Student: The target is an ML domain-containing protein from Rhabditophanes sp. KR3021, with this sequence: MTSCSNIIFVLAICAITVNCYPERVWSNVHFKNCKSKYEVVKVESTCNYVDDKCIFKHGQSPLLKITFRPNNAALGLTAGVKAKLDSSFVDFTLDNNDACLSGNVRCPLTPGETQQYIQGVNIREEYPNVGVQVNWQLFDNETKEAAVCIVFLGSVEN

The starting design is a 90-residue minibinder: NAALTAEVQRQVEERERQGTMNELDIFMVKVLQSWQRKLARLRRQARQNGASEALRQEIAQLERRIEELQYMTLEAFAKSDAEAAASGGQ

Co-folded model of the target and the binder:
Amino acid sequence: MTSCSNIIFVLAICAITVNCYPERVWSNVHFKNCKSKYEVVKVESTCNYVDDKCIFKHGQSPLLKITFRPNNAALGLTAGVKAKLDSSFVDFTLDNNDACLSGNVRCPLTPGETQQYIQGVNIREEYPNVGVQVNWQLFDNETKEAAVCIVFLGSVEN
Amino acid sequence: NAALTAEVQRQVEERERQGTMNELDIFMVKVLQSWQRKLARLRRQARQNGASEALRQEIAQLERRIEELQYMTLEAFAKSDAEAAASGGQ
């Protein structure tokens, strides 16, 4: 049997090759604040950001990062995502909408401690090519108020 | 294509009645309805003000995109039915 050293060496080579892939590029995202209770410092994404719009290519899973500062304590936050089409909204269900578990948020939240919410969005191959306004909210689990509410432009493309 | 539009509308109404549209189905239908409303607005502009070449081209392009989306929507519906049958979701 080959020793564990040989197995570790192979895994290290694979890890090195994976680490040689280009790093994700973060762009600042222009957003509107839709009455967030917390201060929203900035919004960033790994989407292809062109002309003030996130280009969402099919089959990709871009990241969204929201930097915010709580102004009150909270036990946890829950994410909700909507896309606005003309005059109607479409809800999008995240695989895990608990910002404490999948969103990088440390919970319970302490007033004044700046944090970053980070979440990927899977752009399914079946989605039509369409321009949308993305509404992304983080709700206080107890009060149900929008601690964070942002709107930014997106377009689903090939 | 009036026949395609009628068929899509029939299936939408049936699925709304049955509560059988998943998230993708809902997204497809809402995009389609949004584009159909836009087309109606553009056609009204053409009737009221006369159709410039730019407006005629925009209408024709939107008509083509709507037709493509109608076929994609029917495909999404068929996929949703197949998935429900495979999971025993009925």
């Amino acid at each position: 049997m080959t020793s564990c050293s040989n197995i570790i060496f192979v895994l290290a080579i694979c890890a090195i090759t994976v680490n040689c892939y280009p790093e994700r590029v973060w762009s600042n995202v222009h957003f509107k604040n839709c009455k967030s209770k917390y201060e929203v410092v900035k919004v960033e994404s790994t989407c292809n950001y062109v002309d003030d719009k996130c280009i969402f290519k099919h089959g990709q899973s871009p990241l969204l990062k929201i930097t915010f500062r709580p102004n009150n304590a909270a036990l946890g936050l829950t994410a909700g995502v909507k896309a606005k089409l003309d005059s109607s909204f479409v809800d999008f269900t995240l695989d895990n909408n608990d910002a404490c578990l999948s969103g990088n948020v440390r919970c319970p939240l302490t007033p004044g401690e700046t944090q970053q919410y980070i979440q990927g969005v899977n752009i399914r191959e079946e989605y039509p090519n369409v321009g949308v306004q993305v509404n992304w909210q983080l709700f206080d689990n107890e009060t149900k108020e929008a601690a964070v509410c942002i709107v930014f432009l997106g377009s689903v493309e090939n | 294509n009036a026949a395609l539009t009628a068929e899509v509308q029939r299936q939408v109404e049936e699925r709304e009645r049955q509560g059988t549209m998943n998230e993708l189905d809902i997204f497809m239908v809402k995009v389609l309805q949004s584009w159909q409303r836009k087309l109606a607005r553009l056609r009204r502009q053409a009737r009221q003000n006369g159709a410039s070449e730019a407006l005629r081209q925009e209408i024709a392009q939107l008509e083509r995109r709507i037709e493509e989306l109608q076929y994609m929507t029917l495909e999404a519906f068929a996929k949703s039915d197949a998935e429900a049958a495979a999971s025993g979701g009925q």

Where does it sit on the target?

Tutor: Every structure and binding outcome we discuss is a computational prediction, not a measurement. The site includes the target's strand residues L85 and V90 and its loop residues F92, Y127, P128 and V130, a largely hydrophobic set accompanied by polar D86, T93 and E126. The binder lays helix 2 across it, with some help from helix 3. Each mutation is in the binder, and each mutant is compared with its parent, the best design so far.

Student: Is E23Q/F27Y/L69I an improvement or a regression?

Tutor: A large predicted regression. In the parent, E23 hydrogen-bonds to target T93, F27 nestles among target residues including V90, F92 and Y127, and L69 grazes target P128. The mutant cannot be placed reliably. Losing the carboxylate or burying a tyrosine hydroxyl could be costly, but their effects cannot be separated.

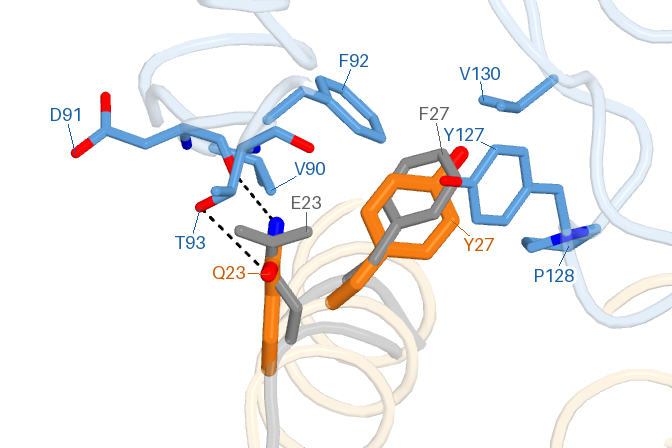
F27Y/E23Q near target V90, F92, T93 and Y127, with old side chains gray, new ones orange and target residues blue. In every panel, a dashed line is a polar contact in that particular model; the text counts only contacts that most of the models share.

Student: Which way does E23A/W35Y shift affinity?

Tutor: Sharply downward in the prediction, with no dependable bound arrangement. Alanine cannot supply E23's side-chain hydrogen bonds to target T93, and tyrosine offers a smaller ring where W35 rests against target V130. Either loss may matter.

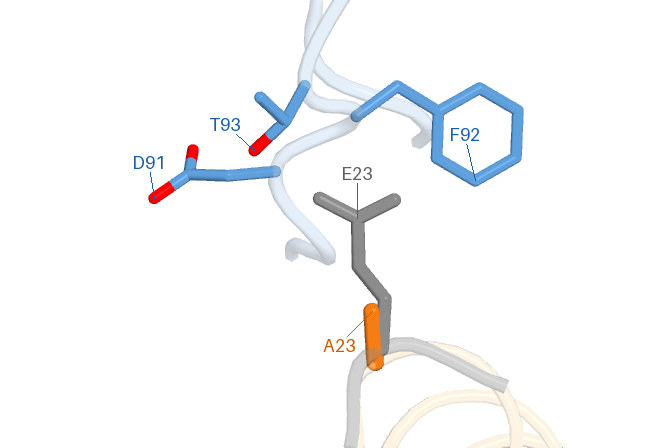
E23A beside target D91, F92 and T93.

Student: Does E23D/R65K disrupt association?

Tutor: Yes, predicted association is weaker, although both charges are preserved. D23 still hydrogen-bonds to target T93 but gives up glutamate's packing against F92 and T93, perhaps because it is shorter. K65 loses arginine's hydrogen bond to the target's N129 backbone. A new contact between F27 and target V132 does not compensate.

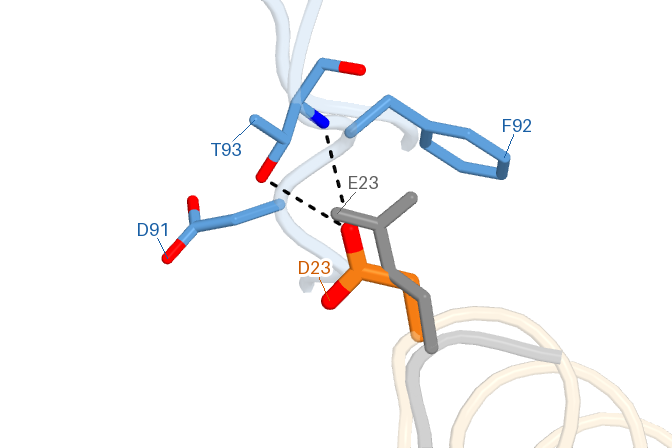
E23D with target D91, F92 and T93.

Student: What does L24I/M28W/R37V do to the interaction?

Tutor: It is predicted to loosen it greatly, leaving the binder's position uncertain. In the parent, L24 leans on target E126 and Y127, M28 meets target P128, and R37 forms a salt bridge with target D86. Valine cannot keep that bridge, while isoleucine's branching and tryptophan's bulk may fit the loop poorly.

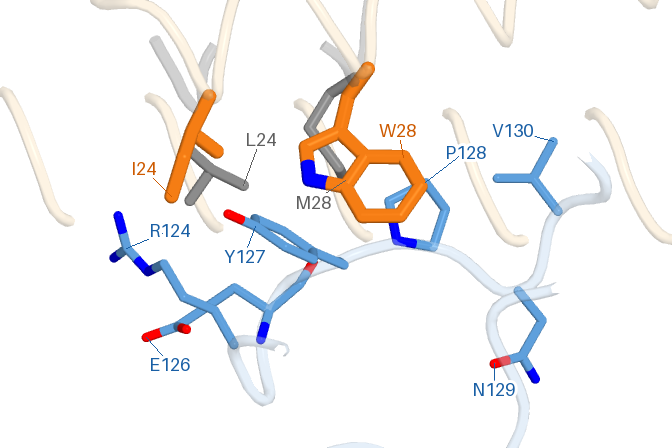
L24I/M28W laid onto the parent's pose, near target E126, Y127 and P128.

Student: Would D25H/Q33Y/N49H be a stronger or a weaker candidate?

Tutor: Stronger, by prediction, and it becomes the parent. None of these helix 2 positions holds a steady target contact before or after, and M28 loses its packing against target P128. The contacts do not explain the gain.

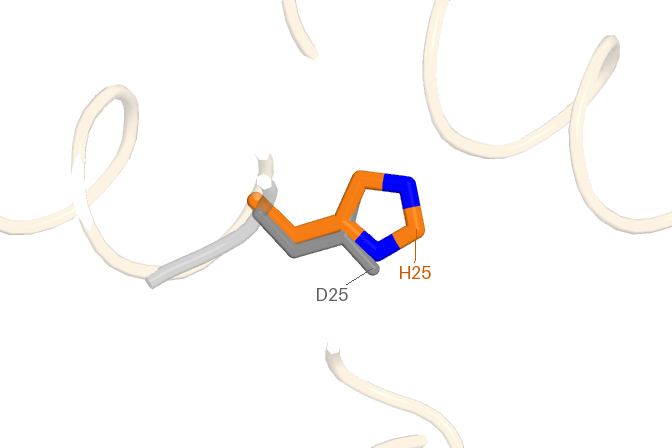
D25H, with no target residue close enough to be drawn.

Student: Is I26R/S34A an improvement or a regression on that parent?

Tutor: A large computed regression. Position 26 has no steady target contact either way, and A34, like the serine, only brushes the target around D86. Elsewhere, however, K30 loses its hydrogen bond to the target's F89 backbone, and R37 its salt bridge with target D86. Peripheral mutations may thus unsettle their neighbours along the helix.

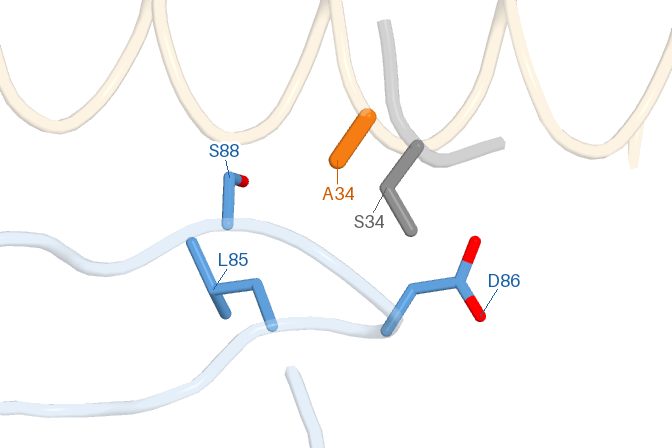
S34A beside target L85, D86 and S88.

Student: In which direction does F27K/K30F/R37W move affinity?

Tutor: Predicted affinity drops steeply, and no trustworthy complex emerges. Lysine puts a charge where F27's ring lay among hydrophobic target residues, and burying an unpaired charge is usually expensive. The other mutations remove the groups through which K30 engaged the target's F89 backbone and R37 engaged its D86.

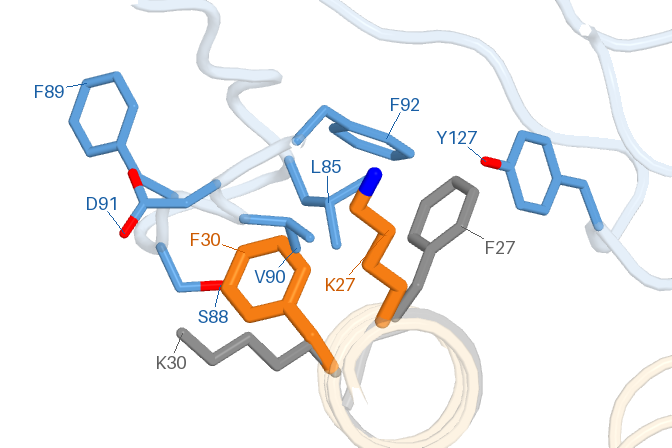
F27K/K30F laid onto the parent's pose, near target F89, V90, F92 and Y127.

Student: Does M72A/G89Q disrupt association?

Tutor: No, predicted association is promoted, and both mutations are carried forward. On helix 3, M72 only grazed target E126, and alanine makes no lasting contact. Binder position 89 has none as either glycine or glutamine, so the interface offers no clear reason for the gain.

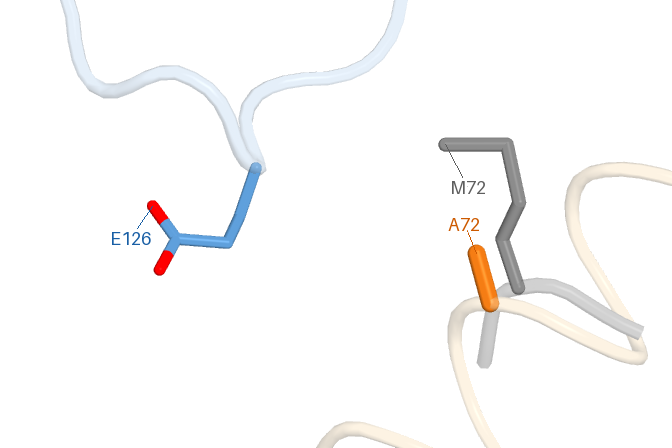
M72A with target E126.

Student: What does L24Q/F27L/R65N do to the interaction?

Tutor: It loosens the modelled interaction severely, with no reliable placement. Glutamine is more polar than the leucine that lay against target E126 and Y127, and asparagine is shorter than the arginine that reached target N129. L27 remains hydrophobic but may not cover the patch spanned by phenylalanine's flat ring.

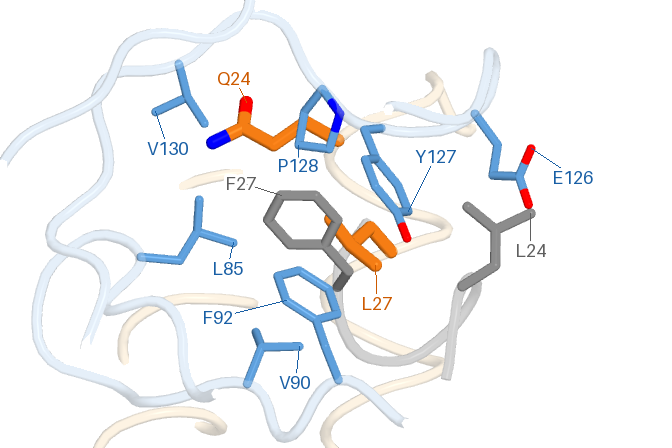
F27L/L24Q near target V90, F92, E126 and Y127.

Student: Would K30M/V31A/R65S make a stronger or a weaker candidate?

Tutor: Stronger, the prediction suggests, so this is the new parent. M30 trades lysine's backbone hydrogen bond for broader packing on target L85, S88, F89 and V90. A31 keeps target P128 but releases L85 and V130, and S65 drops the bond to target N129. Meanwhile E23 gains packing on target D91, I26 on target V90, and F27 on target V132. A flexible, nonpolar methionine beside a smaller neighbour may let the helix settle more snugly, though no single mutation can take the credit.

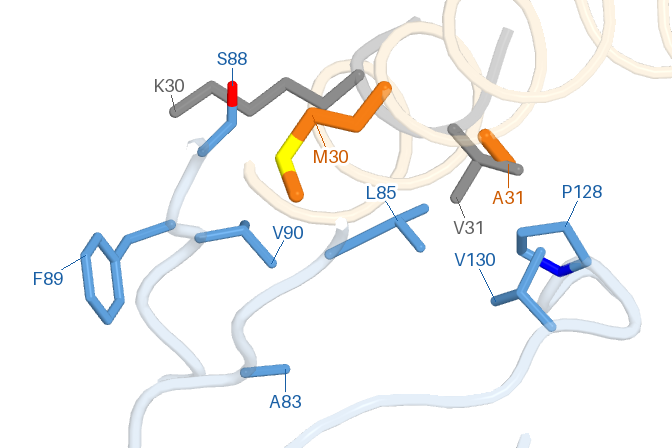
K30M/V31A near target L85, S88, F89, V90 and P128.

Student: Is L24V/I26A/S34P an improvement or a regression?

Tutor: A major predicted regression, without a convincing bound structure. The smaller side chains may weaken L24's packing on target E126 and Y127 and I26's on target V90. In this parent, S34 touches target L85 and hydrogen-bonds to target D86. Proline lacks that hydroxyl and could also kink the helix.

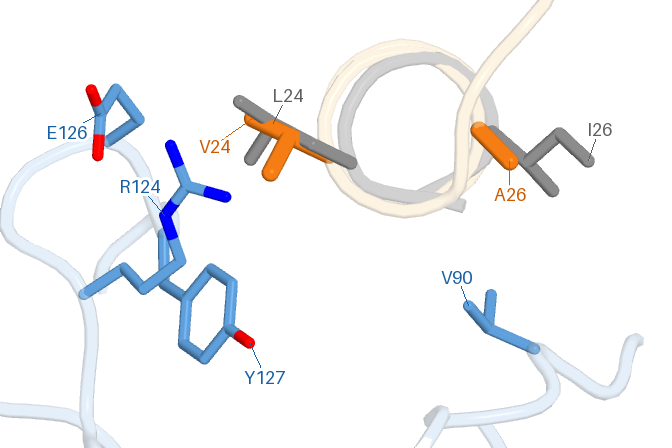
L24V/I26A near target V90, E126 and Y127.

Student: Which way does L24F/M30Q/A31V shift affinity?

Tutor: Far downward, as computed, and the docking becomes uncertain. Glutamine brings a polar amide where M30 lay against target L85 and V90, and phenylalanine may crowd L24's place beside target Y127. Valine at binder position 31 was tolerated in earlier parents, so it is hard to blame alone.

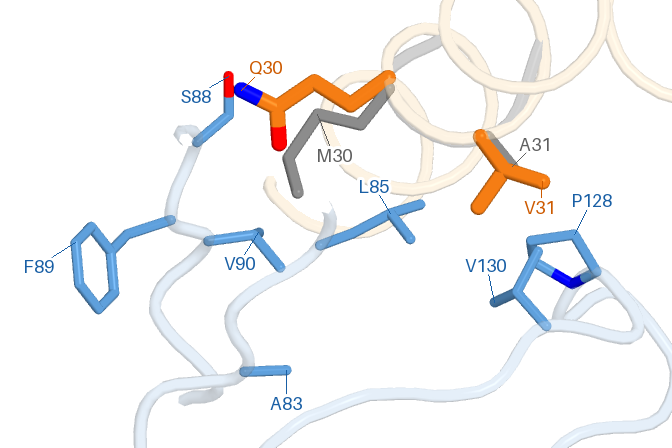
M30Q/A31V laid onto the parent's pose, near target L85, V90 and P128.

Student: Does E23Q/I26L/M30N disrupt association?

Tutor: Yes, strongly, according to the prediction. Q23 hydrogen-bonds to the target's D91 backbone and still touches F92, but loses glutamate's bonds to T93. L26 only skims target V90. N30 gains a hydrogen bond to target S88 while giving up packing on L85 and F89. Target L85 also loses contact with S34, though it gains F27. The new contacts appear to be a poor exchange for the old.

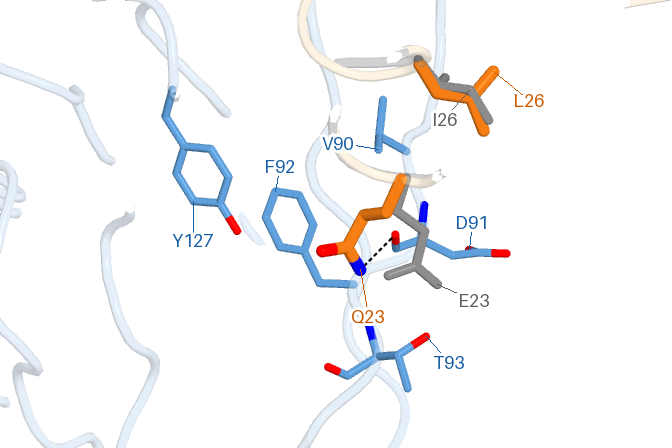
E23Q/I26L near target V90, D91, F92 and T93.

Student: What does M30L/A31G/R37H do to the interaction?

Tutor: It is expected to loosen it. Of methionine's target partners, L30 retains only S88, which suggests that shape matters here as well as hydrophobicity. G31 merely brushes target P128 and nearby residues, and the shorter, usually neutral H37 loses the salt bridge with target D86.

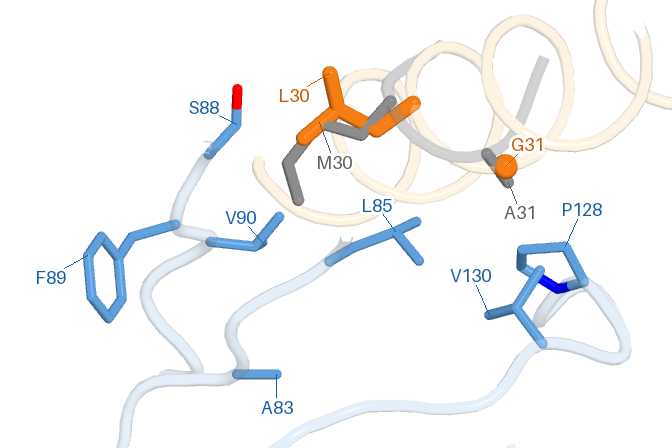
M30L/A31G near target L85, S88, V90 and P128.

Student: Would L24W/A31Y/R37I be a stronger or a weaker candidate?

Tutor: Much weaker in the prediction, with no settled position on the target. Large rings may not fit where L24 met target E126 and Y127 and where little A31 met target P128. Isoleucine also cannot replace R37's charge pairing with target D86.

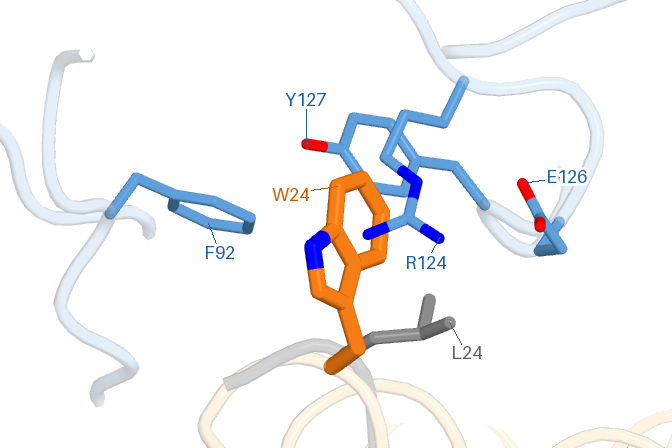
L24W laid onto the parent's pose, near target F92, R124, E126 and Y127.

Student: Is E23K/K79V an improvement or a regression?

Tutor: A large modelled regression, yielding no credible complex. K79 only grazed target E126, whereas E23 hydrogen-bonded to both the backbone and side chain of target T93. Lysine's side chain cannot accept hydrogen bonds as glutamate does, making E23K the likelier cause, though it is not isolated here.

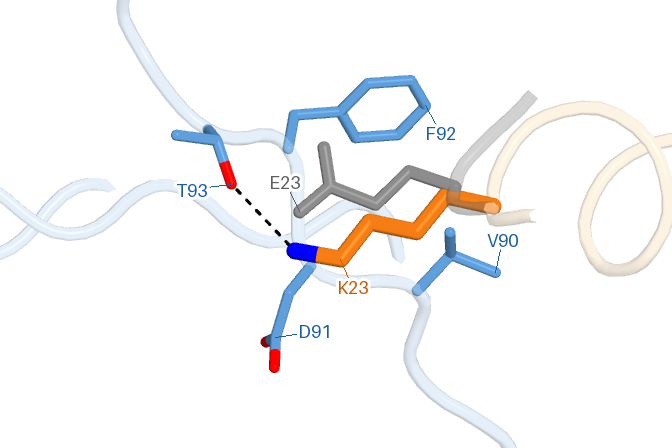
E23K beside target V90, D91, F92 and T93.

Student: In which direction does I26L/F27N/K79N move affinity?

Tutor: Steeply downward, by prediction, and the binder cannot be positioned with confidence. Small, polar asparagine is probably a poor substitute for F27 across the target's hydrophobic patch. Leucine may also weaken I26's contact with target V90, while K79 had little contact to lose.

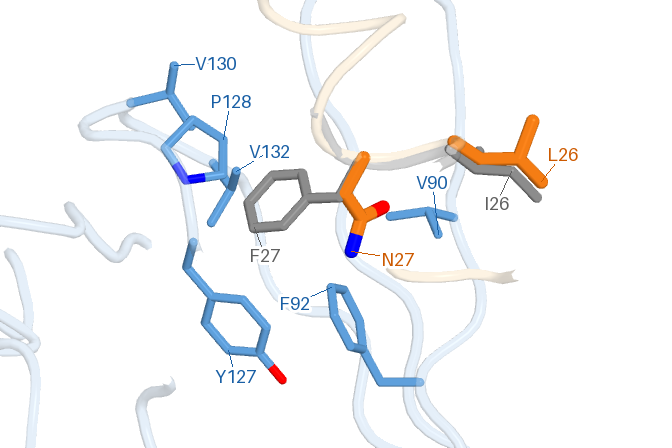
F27N/I26L laid onto the parent's pose, near target V90, F92, Y127 and V132.

Student: Which design comes out best overall?

Tutor: The one combining D25H/Q33Y/N49H, M72A/G89Q and K30M/V31A/R65S. It is predicted to bind far better than the start, with a confidently modelled interface. Its sequence is: NAALTAEVQRQVEERERQGTMNELHIFMVMALYSWQRKLARLRRQARQHGASEALRQEIAQLERSIEELQYATLEAFAKSDAEAAASGQQ

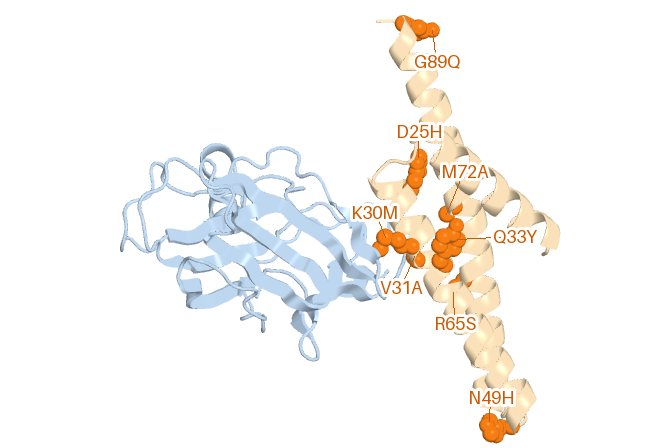
The whole final complex, with the target pale blue, the binder pale orange and side chains that differ from the start as orange spheres.

Student: So what does this target want from a binder?

Tutor: The predictions favor a helix with a hydrophobic middle and polar anchors on either side. F27 spreads its ring over target V90, F92, Y127, P128, V130 and V132, while flexible M30 covers target L85, S88, F89 and V90. Around them, aliphatic L24 meets target E126 and Y127, I26 meets target V90, small A31 and helix 3's L69 meet target P128, and aromatic W35 meets target N129 and V130. As anchors, the predictions favor glutamate at 23 for target T93, and serine at 34 with arginine at 37 for target D86.

They disfavor mutants that replace E23, L24, F27 or R37, put an amide or leucine at 30, bring bulky rings to 28 or 31, or insert proline into helix 2. Because the mutations always come in groups, each of these single-position preferences remains an inference.